Biochemist: What surface does this binder cover? Our target is a thioredoxin-dependent peroxiredoxin from Deinococcus, and the binder is an 81-residue minibinder.

Target sequence: MALHVGDPAPPFSATSDQGQTLDLEALRGKWVLLFFYPKAGSRGCSVEARGFETLLPDFERLNTQVIGISTDTEAHQAKFRQGCTLHFPLIPDSDKKICTKYGVLGLLSVLTGQADRQTFLIDPEGKVARHWRFVNPFSHASEVLEQLQRLTGYTETRESQS

Starting binder: SEQEAKDAIDIFIDVIEQAVVLAEGPEDQEEEVDEVEKIPLSMLNELPETELVKFFKKILKILMKIVKIIKKIKRILRKLQ

Structure prediction before any mutation:
């Protein structure tokens, strides 16, 4: 079943590749940027993750937790983190529980065990604010940041100009 | 160079995988396919414009036509139920 803008984001609690507990309900009050990727270490996934890393300070200034998720094992996620020098959490969803809840396992998952490349922006109330079903890994982090800035900065810009 | 070719092939595999996802998804909208086709093309546009990348862009156009045909066939089959 597809998630729509305004729907409650499916809850989850998981341990990151670095042992951090991530509980979506505990993140209320923050934006959550949840990006799913097919294979840790692939060219497209590395480009995408480095884009989020480059912009990580901007996401943090906008009160946003960036989280990467794939069905890769903890060991593969840790290797991916090291290879790209990443500072946001990566979730090894090897039992596919989170990927199933978010509906990112399609026909390719039957053959590969991999999630589709999709991204969800979750607002501070835990509702889906934006869903990207198709992702250009070269420009995605910038596109997400622009959308986030519009959702948060539009109100600030209007106040300062009036 | 050999690294440029490896990067292009890896990115094109990603493009093919996204086309498969699109073909298996909702069957009802040719317009969605046209809009989504822009994403794989923009990915190829990020690579150096080698003869290999030009070839991949031509293959992408054919691939998207096939996806549209698959979606039309799926829509027809759904109506026959």
């Amino acid at each position: 079943m597809a998630l729509h803008v305004g729907d409650p984001a499916p809850p989850f609690s998981a341990t990151s590749d670095q042992g951090q507990t991530l509980d979506l309900e505990a993140l209320r009050g923050k934006w959550v940027l949840l990006f799913f990727y097919p294979k840790a270490g692939s060219r497209g996934c590395s480009v995408e993750a480095r884009g989020f890393e480059t912009l990580l300070p901007d996401f943090e200034r906008l009160n946003t937790q960036v989280i990467g998720i794939s069905t890769d094992t903890e060991a593969h996620q840790a290797k991916f983190r090291q290879g790209c020098t990443l500072h946001f959490p990566l979730i090894p969803d090897s039992d596919k529980k989170i990927c199933t809840k978010y509906g990112v396992l399609g026909l390719l998952s039957v053959l590969t065990g991999q999630a589709d490349r999709q991204t969800f922006l979750i607002d501070p109330e835990g509702k889906v604010a934006r869903h990207w079903r198709f992702v250009n890994p070269f420009s995605h982090a910038s596109e997400v940041l622009e959308q986030l800035q519009r959702l948060t900065g539009y109100t600030e810009t209007r106040e300062s100009q009036s | 160079s050999e690294q440029e070719a490896k990067d292009a092939i890896d990115i094109f595999i990603d493009v093919i995988e996204q086309a498969v996802v699109l073909a298996e998804g909702p069957e009802d909208q040719e317009e969605e396919v046209d809009e989504v086709e822009k994403i794989p093309l923009s990915m190829l546009n990020e690579l150096p414009e080698t003869e290999l990348v030009k070839f991949f862009k031509k293959i992408l156009k054919i691939l998207m036509k096939i996806v549209k045909i698959i979606k039309k066939i799926k829509r027809i089959l759904r109506k026959l139920q």

Structural biologist: It covers a patch of loops and short helical stretches. The binder's first helix runs past the target's Arg43, Arg117, Leu107 and Leu108, while its first and second helices both meet the target's segment from Arg133 to Phe138. Every structure and outcome here is a computed prediction, with no laboratory measurement behind it.

Biochemist: The first step combines D14M and E32Y. Is that favourable or unfavourable for binding?

Structural biologist: Unfavourable, by prediction, so the starting design remains the current lead. The binder's Asp14 forms a salt bridge with the target's Arg117, and its Glu32 another with Arg133. With both acids replaced, the model cannot place the binder confidently. Losing those charge pairs is a plausible cause, though neither swap is isolated.

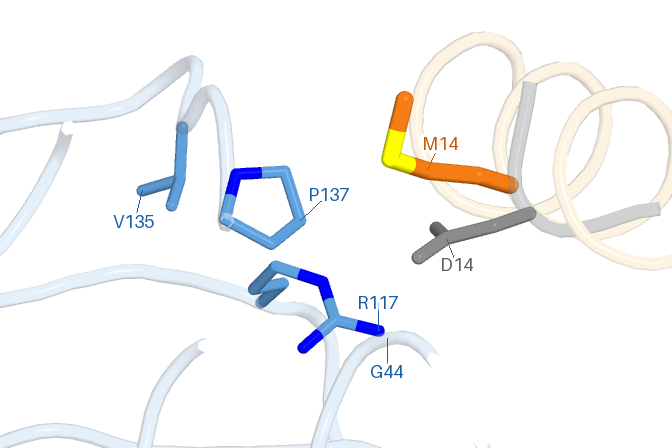
D14M near the target's Arg117, Val135 and Pro137, with the old side chain gray, the new one orange and target residues blue. The close-ups each come from a single predicted structure, whose polar contacts are dashed; some don't hold up in repeat predictions, and the text doesn't count them.

Biochemist: Will the target be bound less tightly after E17R with I39L?

Structural biologist: No, more tightly, the model predicts, and this becomes the current lead. In the first helix, Glu17 rests against the target's Leu108. Arginine keeps that contact, reaches Pro38 and hydrogen-bonds to Gln114. In the second helix, Leu39 adds the target's Val135 to the Phe134 and Asn136 that isoleucine touches. Either broader fit could account for the gain.

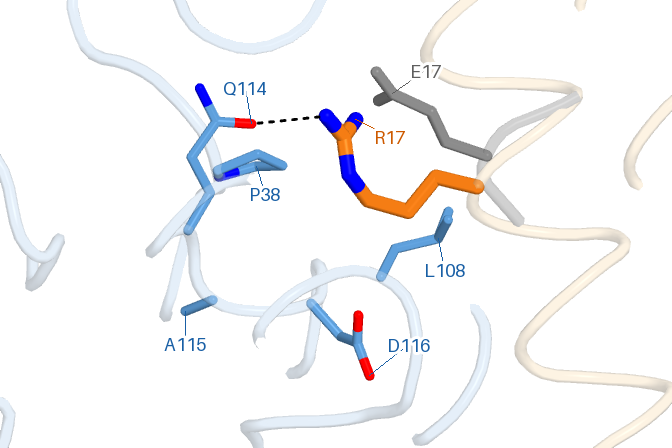
E17R beside the target's Pro38, Leu108 and Gln114.

Biochemist: Would you expect Q18R to loosen the binder's hold?

Structural biologist: Yes, the predicted hold loosens greatly, and we keep glutamine. The binder's Gln18 hydrogen-bonds to the backbone of the target's Val135, whereas the arginine variant has no reliable placement. A longer, positive side chain probably fits that site poorly, especially with the target's Arg117 nearby.

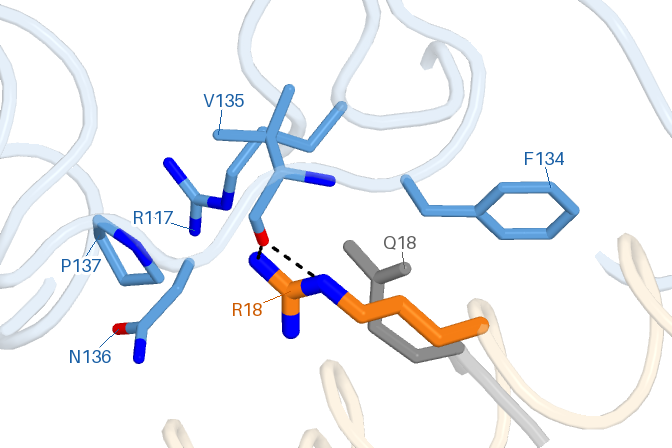
Q18R with the target's Arg117, Phe134, Val135 and Asn136.

Biochemist: True or false: E46Y makes this a weaker binder.

Structural biologist: False; predicted binding barely shifts, so the current lead stands. Glutamate and tyrosine at this second-helix position both lie against the target's Phe138. Aromatic rings can pack well together, but this pairing brings no evident advantage.

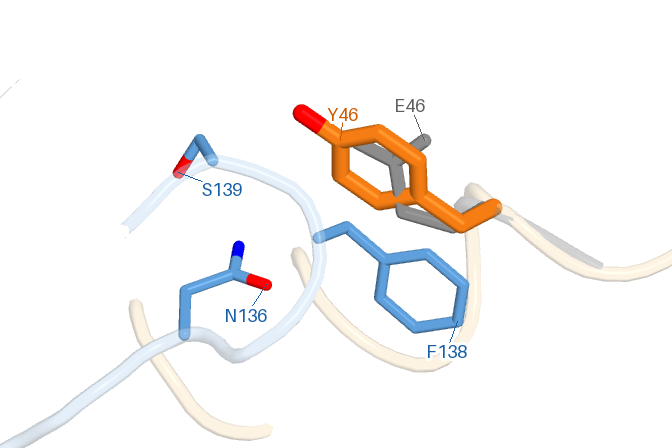
E46Y next to the target's Asn136 and Phe138.

Biochemist: Does a variant with V21E and L22Y hold on as well as before?

Structural biologist: Yes, about as well in the model, and neither swap is kept. The binder's Val21 touches the target's Asp116, Arg133 and Phe134, and its backbone hydrogen-bonds to Arg133. Glu21 keeps the Phe134 contact and trades that hydrogen bond for a salt bridge, but brings its negative charge close to Asp116. Meanwhile, the binder's Glu24 no longer crowds that same aspartate. Tyr22 meets Phe134 as leucine does. The gains and losses may cancel.

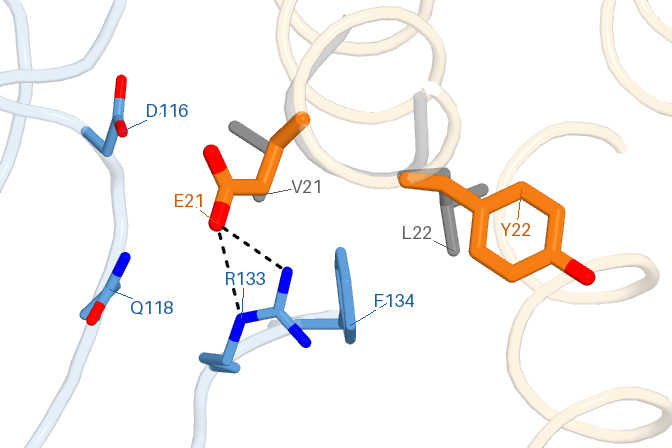
V21E and L22Y near the target's Asp116, Arg133 and Phe134.

Biochemist: Rate P26D as positive, negative or null for affinity.

Structural biologist: Positive, by prediction, and Asp26 joins the current lead. Pro26, in the loop after the binder's first helix, only grazes the target's Arg133, and aspartate has no persistent partner on the target. The contacts don't explain the gain; a freer loop or longer-range attraction to that arginine is conjecture.

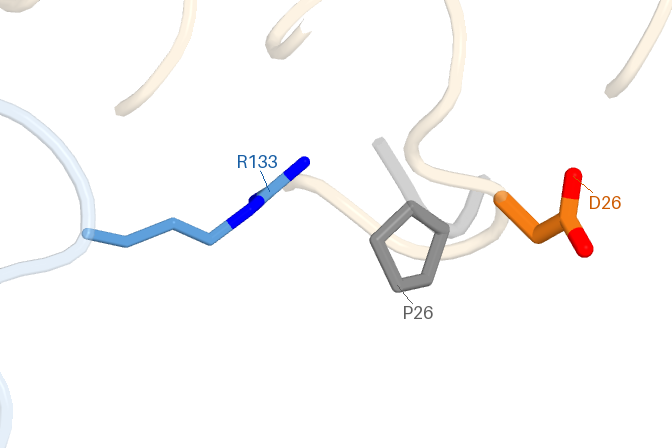
P26D shown with the target's Arg133.

Biochemist: Are G25E and D28E together favourable or unfavourable?

Structural biologist: Unfavourable for predicted binding, so both are dropped. In that same loop, Gly25 brushes the target's Arg133 and Asp28 forms a salt bridge with it. Glu25 comes to rest on Phe134, but Glu28 makes no lasting target contact despite keeping the charge. The cost could come from the lost bridge or from giving up glycine's backbone freedom.

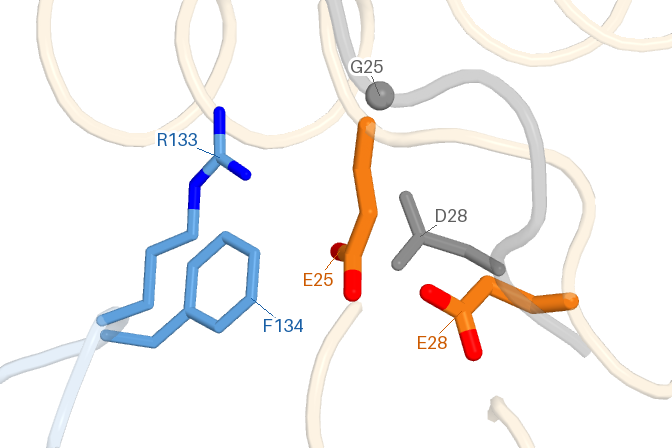
G25E and D28E beside the target's Arg133 and Phe134.

Biochemist: Will the target be bound less tightly after E46F?

Structural biologist: Yes, less tightly in the prediction, and Glu46 stays. Phenylalanine lies against the target's Phe138, just as glutamate does. Since tyrosine is tolerated here, ring size alone is an unlikely cause, and the contacts leave the difference unexplained.

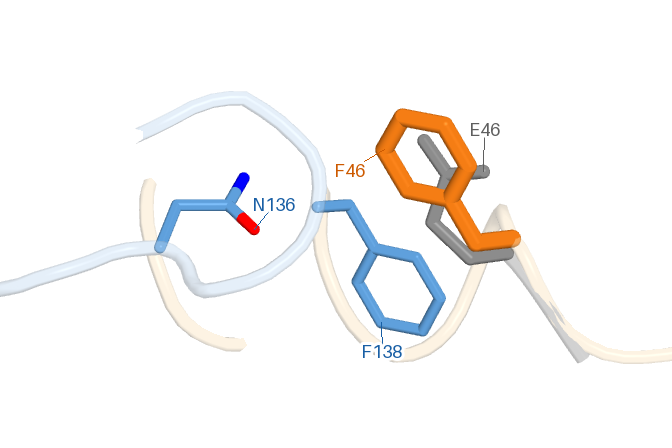
E46F with the target's Asn136 and Phe138.

Biochemist: Would you expect P40L to loosen the hold?

Structural biologist: No, it is predicted to tighten it greatly, giving a new current lead. Neither proline nor leucine at this position keeps in touch with the target. The one added contact is elsewhere, between the binder's Glu24 and the target's Gly106. Proline lacks the backbone NH that helical hydrogen bonding needs, so I infer that leucine steadies the second helix and its neighbouring interface residues, Leu39, Ser42 and Met43.

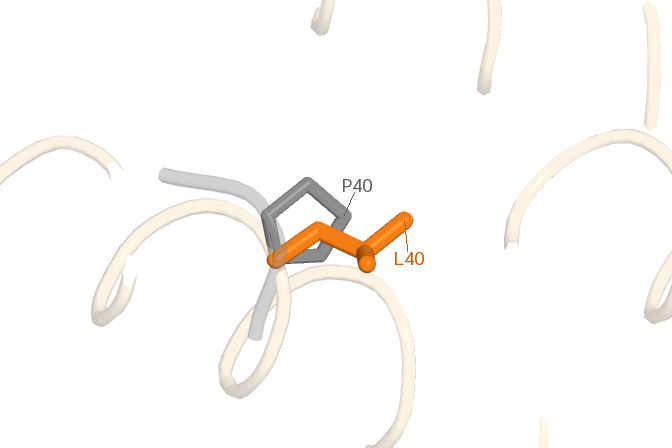
P40L in the binder, with no target residue close enough to be drawn.

Biochemist: True or false: D14R with V21S weakens binding.

Structural biologist: True; predicted binding is far weaker, and both swaps are discarded. The model finds no convincing arrangement for the complex. Replacing the binder's Asp14 with arginine puts a positive charge where an acid pairs with the target's Arg117. Serine also offers less nonpolar surface than Val21 presents to Asp116 and Phe134. Both variants lacking Asp14 fare poorly, which suggests it matters, but each carries a second swap.

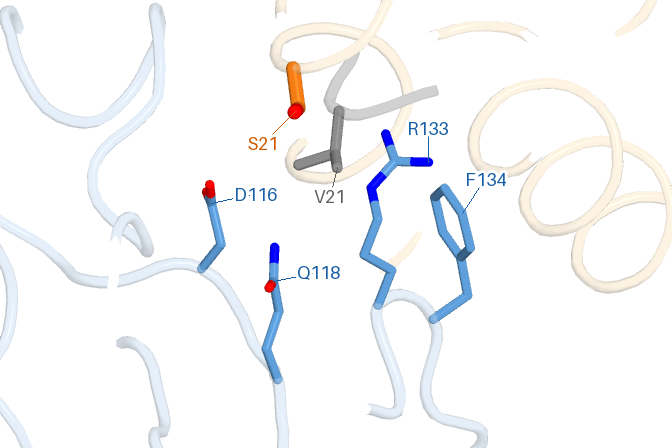
V21S, laid onto the earlier design's pose, near the target's Asp116, Arg133 and Phe134.

Biochemist: With R17Q and I73L, does the binder hold on as well as before?

Structural biologist: Yes, about as well by prediction, so the current lead is unchanged. Like arginine, Gln17 touches the target's Pro38 and Leu108. It exchanges the hydrogen bond to Gln114 for bonds to Asp116 and the backbone of Ala115, which may be an even trade. Position 73, in the binder's third helix, has no regular target contact with either side chain.

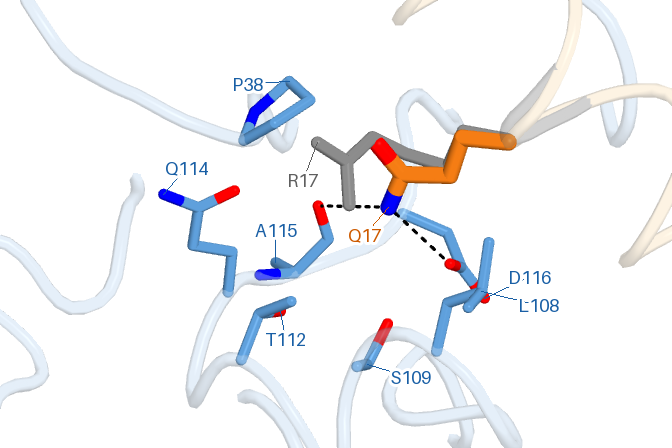
R17Q among the target's Pro38, Leu108, Gln114, Ala115 and Asp116.

Biochemist: Is E46A positive, negative or null for affinity?

Structural biologist: Null, most likely, on this prediction, and it is not adopted. Even alanine's methyl group reaches the target's Phe138. That suggests glutamate's charge and length contribute little here, although the phenylalanine result shows that not every replacement is harmless.

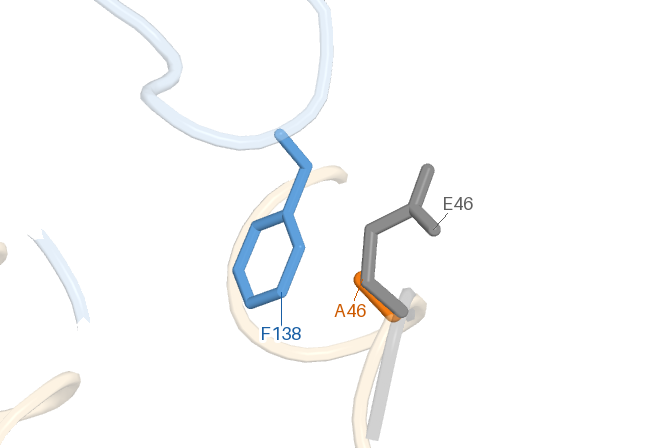
E46A beside the target's Phe138.

Biochemist: Is D10Y favourable or unfavourable for binding?

Structural biologist: Strongly unfavourable in the model, so we keep aspartate. Asp10, in the binder's first helix, nestles against the target's Arg43 and hydrogen-bonds to its backbone. Tyrosine loses the bond and makes only glancing contact. A compact carboxylate is well suited to accepting a backbone hydrogen bond, and a bulky ring probably cannot reproduce that geometry.

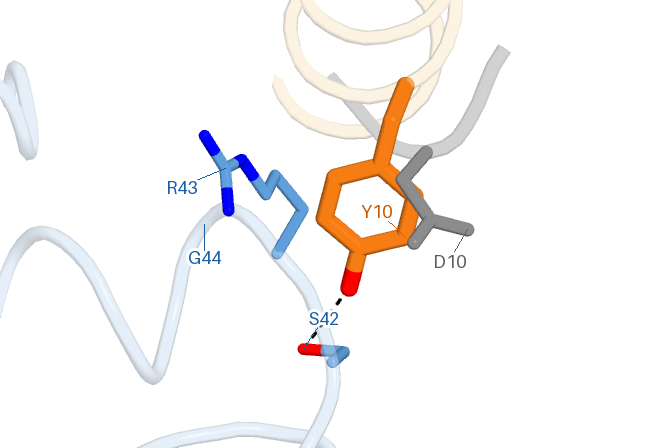
D10Y near the target's Ser42, Arg43 and Gly44.

Biochemist: Will the target be bound less tightly after E24D?

Structural biologist: No, about equally tightly, as computed, and Glu24 stays. That glutamate touches the target's Gly106 and Leu107 and hydrogen-bonds to the Leu107 backbone, but sits near the like charge of Asp116. The shorter aspartate keeps only the packing against Leu107, which the binder's Val20 now also touches. Reduced repulsion and that extra contact may offset the lost bond.

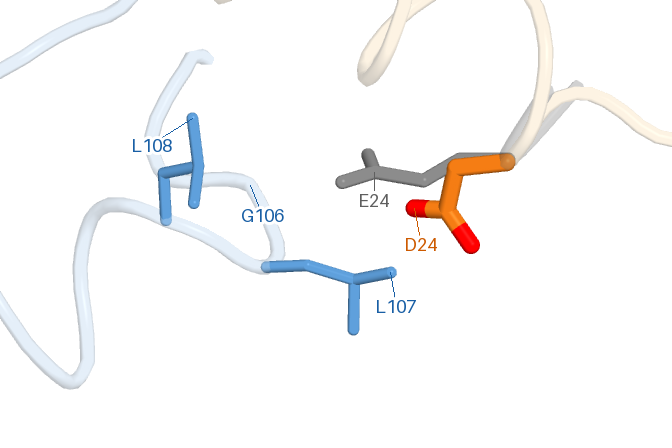
E24D with the target's Gly106, Leu107 and Leu108.

Biochemist: Would you expect V20R with L22F to loosen the hold?

Structural biologist: Yes, the prediction is a much looser hold, and neither is carried forward. The binder's Val20 sits against the target's Leu108, and its Leu22 against Phe134; after the swaps, the binding pose is uncertain. I suspect the charged arginine on a greasy patch, since position 22 accepts tyrosine alongside V21E, but the two swaps are not separated.

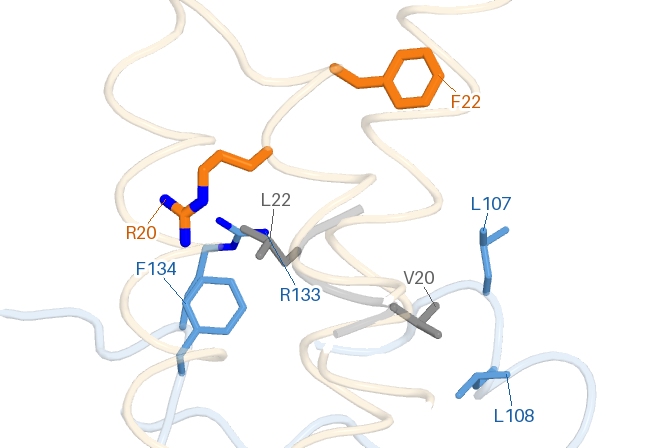
V20R and L22F, laid onto the earlier design's pose, near the target's Leu107, Leu108, Arg133 and Phe134.

Biochemist: True or false: R17Q on its own makes a weaker binder.

Structural biologist: False; predicted binding hardly moves, and Arg17 is retained. Glutamine again keeps the contacts with the target's Pro38 and Leu108, and bonds to Asp116 and the Ala115 backbone instead of Gln114. A positive charge therefore seems unnecessary here, and I73L is apparently hiding no effect in the earlier pair.

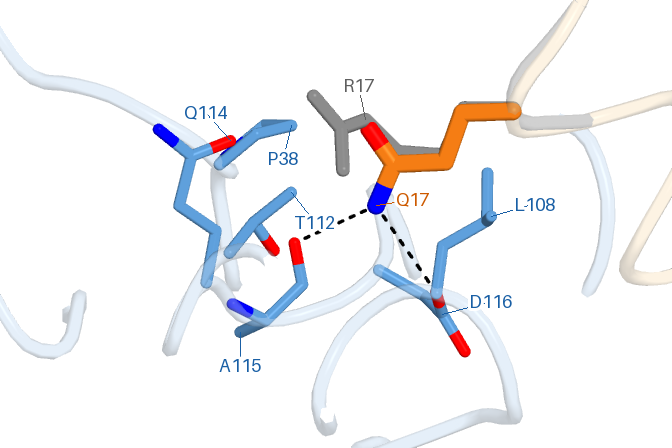
R17Q alone, with the target's Pro38, Leu108, Gln114, Ala115 and Asp116.

Biochemist: Which design comes out best overall?

Structural biologist: The one carrying E17R, I39L, P26D and P40L. It is predicted to bind far better than the starting design, with a confidently modelled interface.

Final binder: SEQEAKDAIDIFIDVIRQAVVLAEGDEDQEEEVDEVEKLLLSMLNELPETELVKFFKKILKILMKIVKIIKKIKRILRKLQ

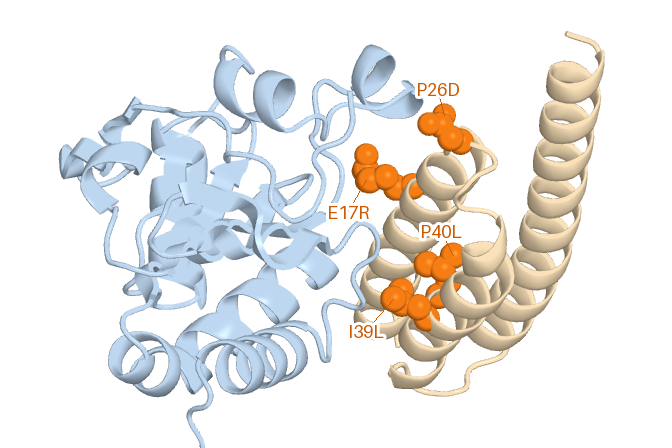
The whole final complex, with the target pale blue, the binder pale orange and side chains that differ from the start as orange spheres.

Biochemist: So what does this target want from a binder?

Structural biologist: The predictions favor acids facing its arginines: the binder's Asp7 and Asp10 at Arg43, and Asp14 at Arg117. They favor Gln18 for bonding to the target's Val135 backbone, and arginine or glutamine at binder position 17, where either can both pack and hydrogen-bond. Of these, Asp10 and Gln18 have the clearest support, since replacing either alone is very costly.

Nonpolar side chains cover much of the rest: the binder's Val20 on Leu108, Ile11 on Phe138, Met43 on Pro137, and Val21, Leu22, Val36 and Leu39 around Phe134. Ser42 adds a hydrogen bond to the target's Asn136. Several of these are never varied, so their importance is inferred from contacts. Binder position 24 accepts either acid, and position 46 accepts glutamate, alanine or tyrosine.

The predictions argue against tyrosine at 10, arginine at 18 and phenylalanine at 46, and, less certainly because the swaps come in pairs, against removing Asp14, lengthening Asp28 or putting arginine at 20. They also favor aspartate at 26 and especially leucine at 40 over the original prolines, so positions with no firm grip on the target deserve attention too.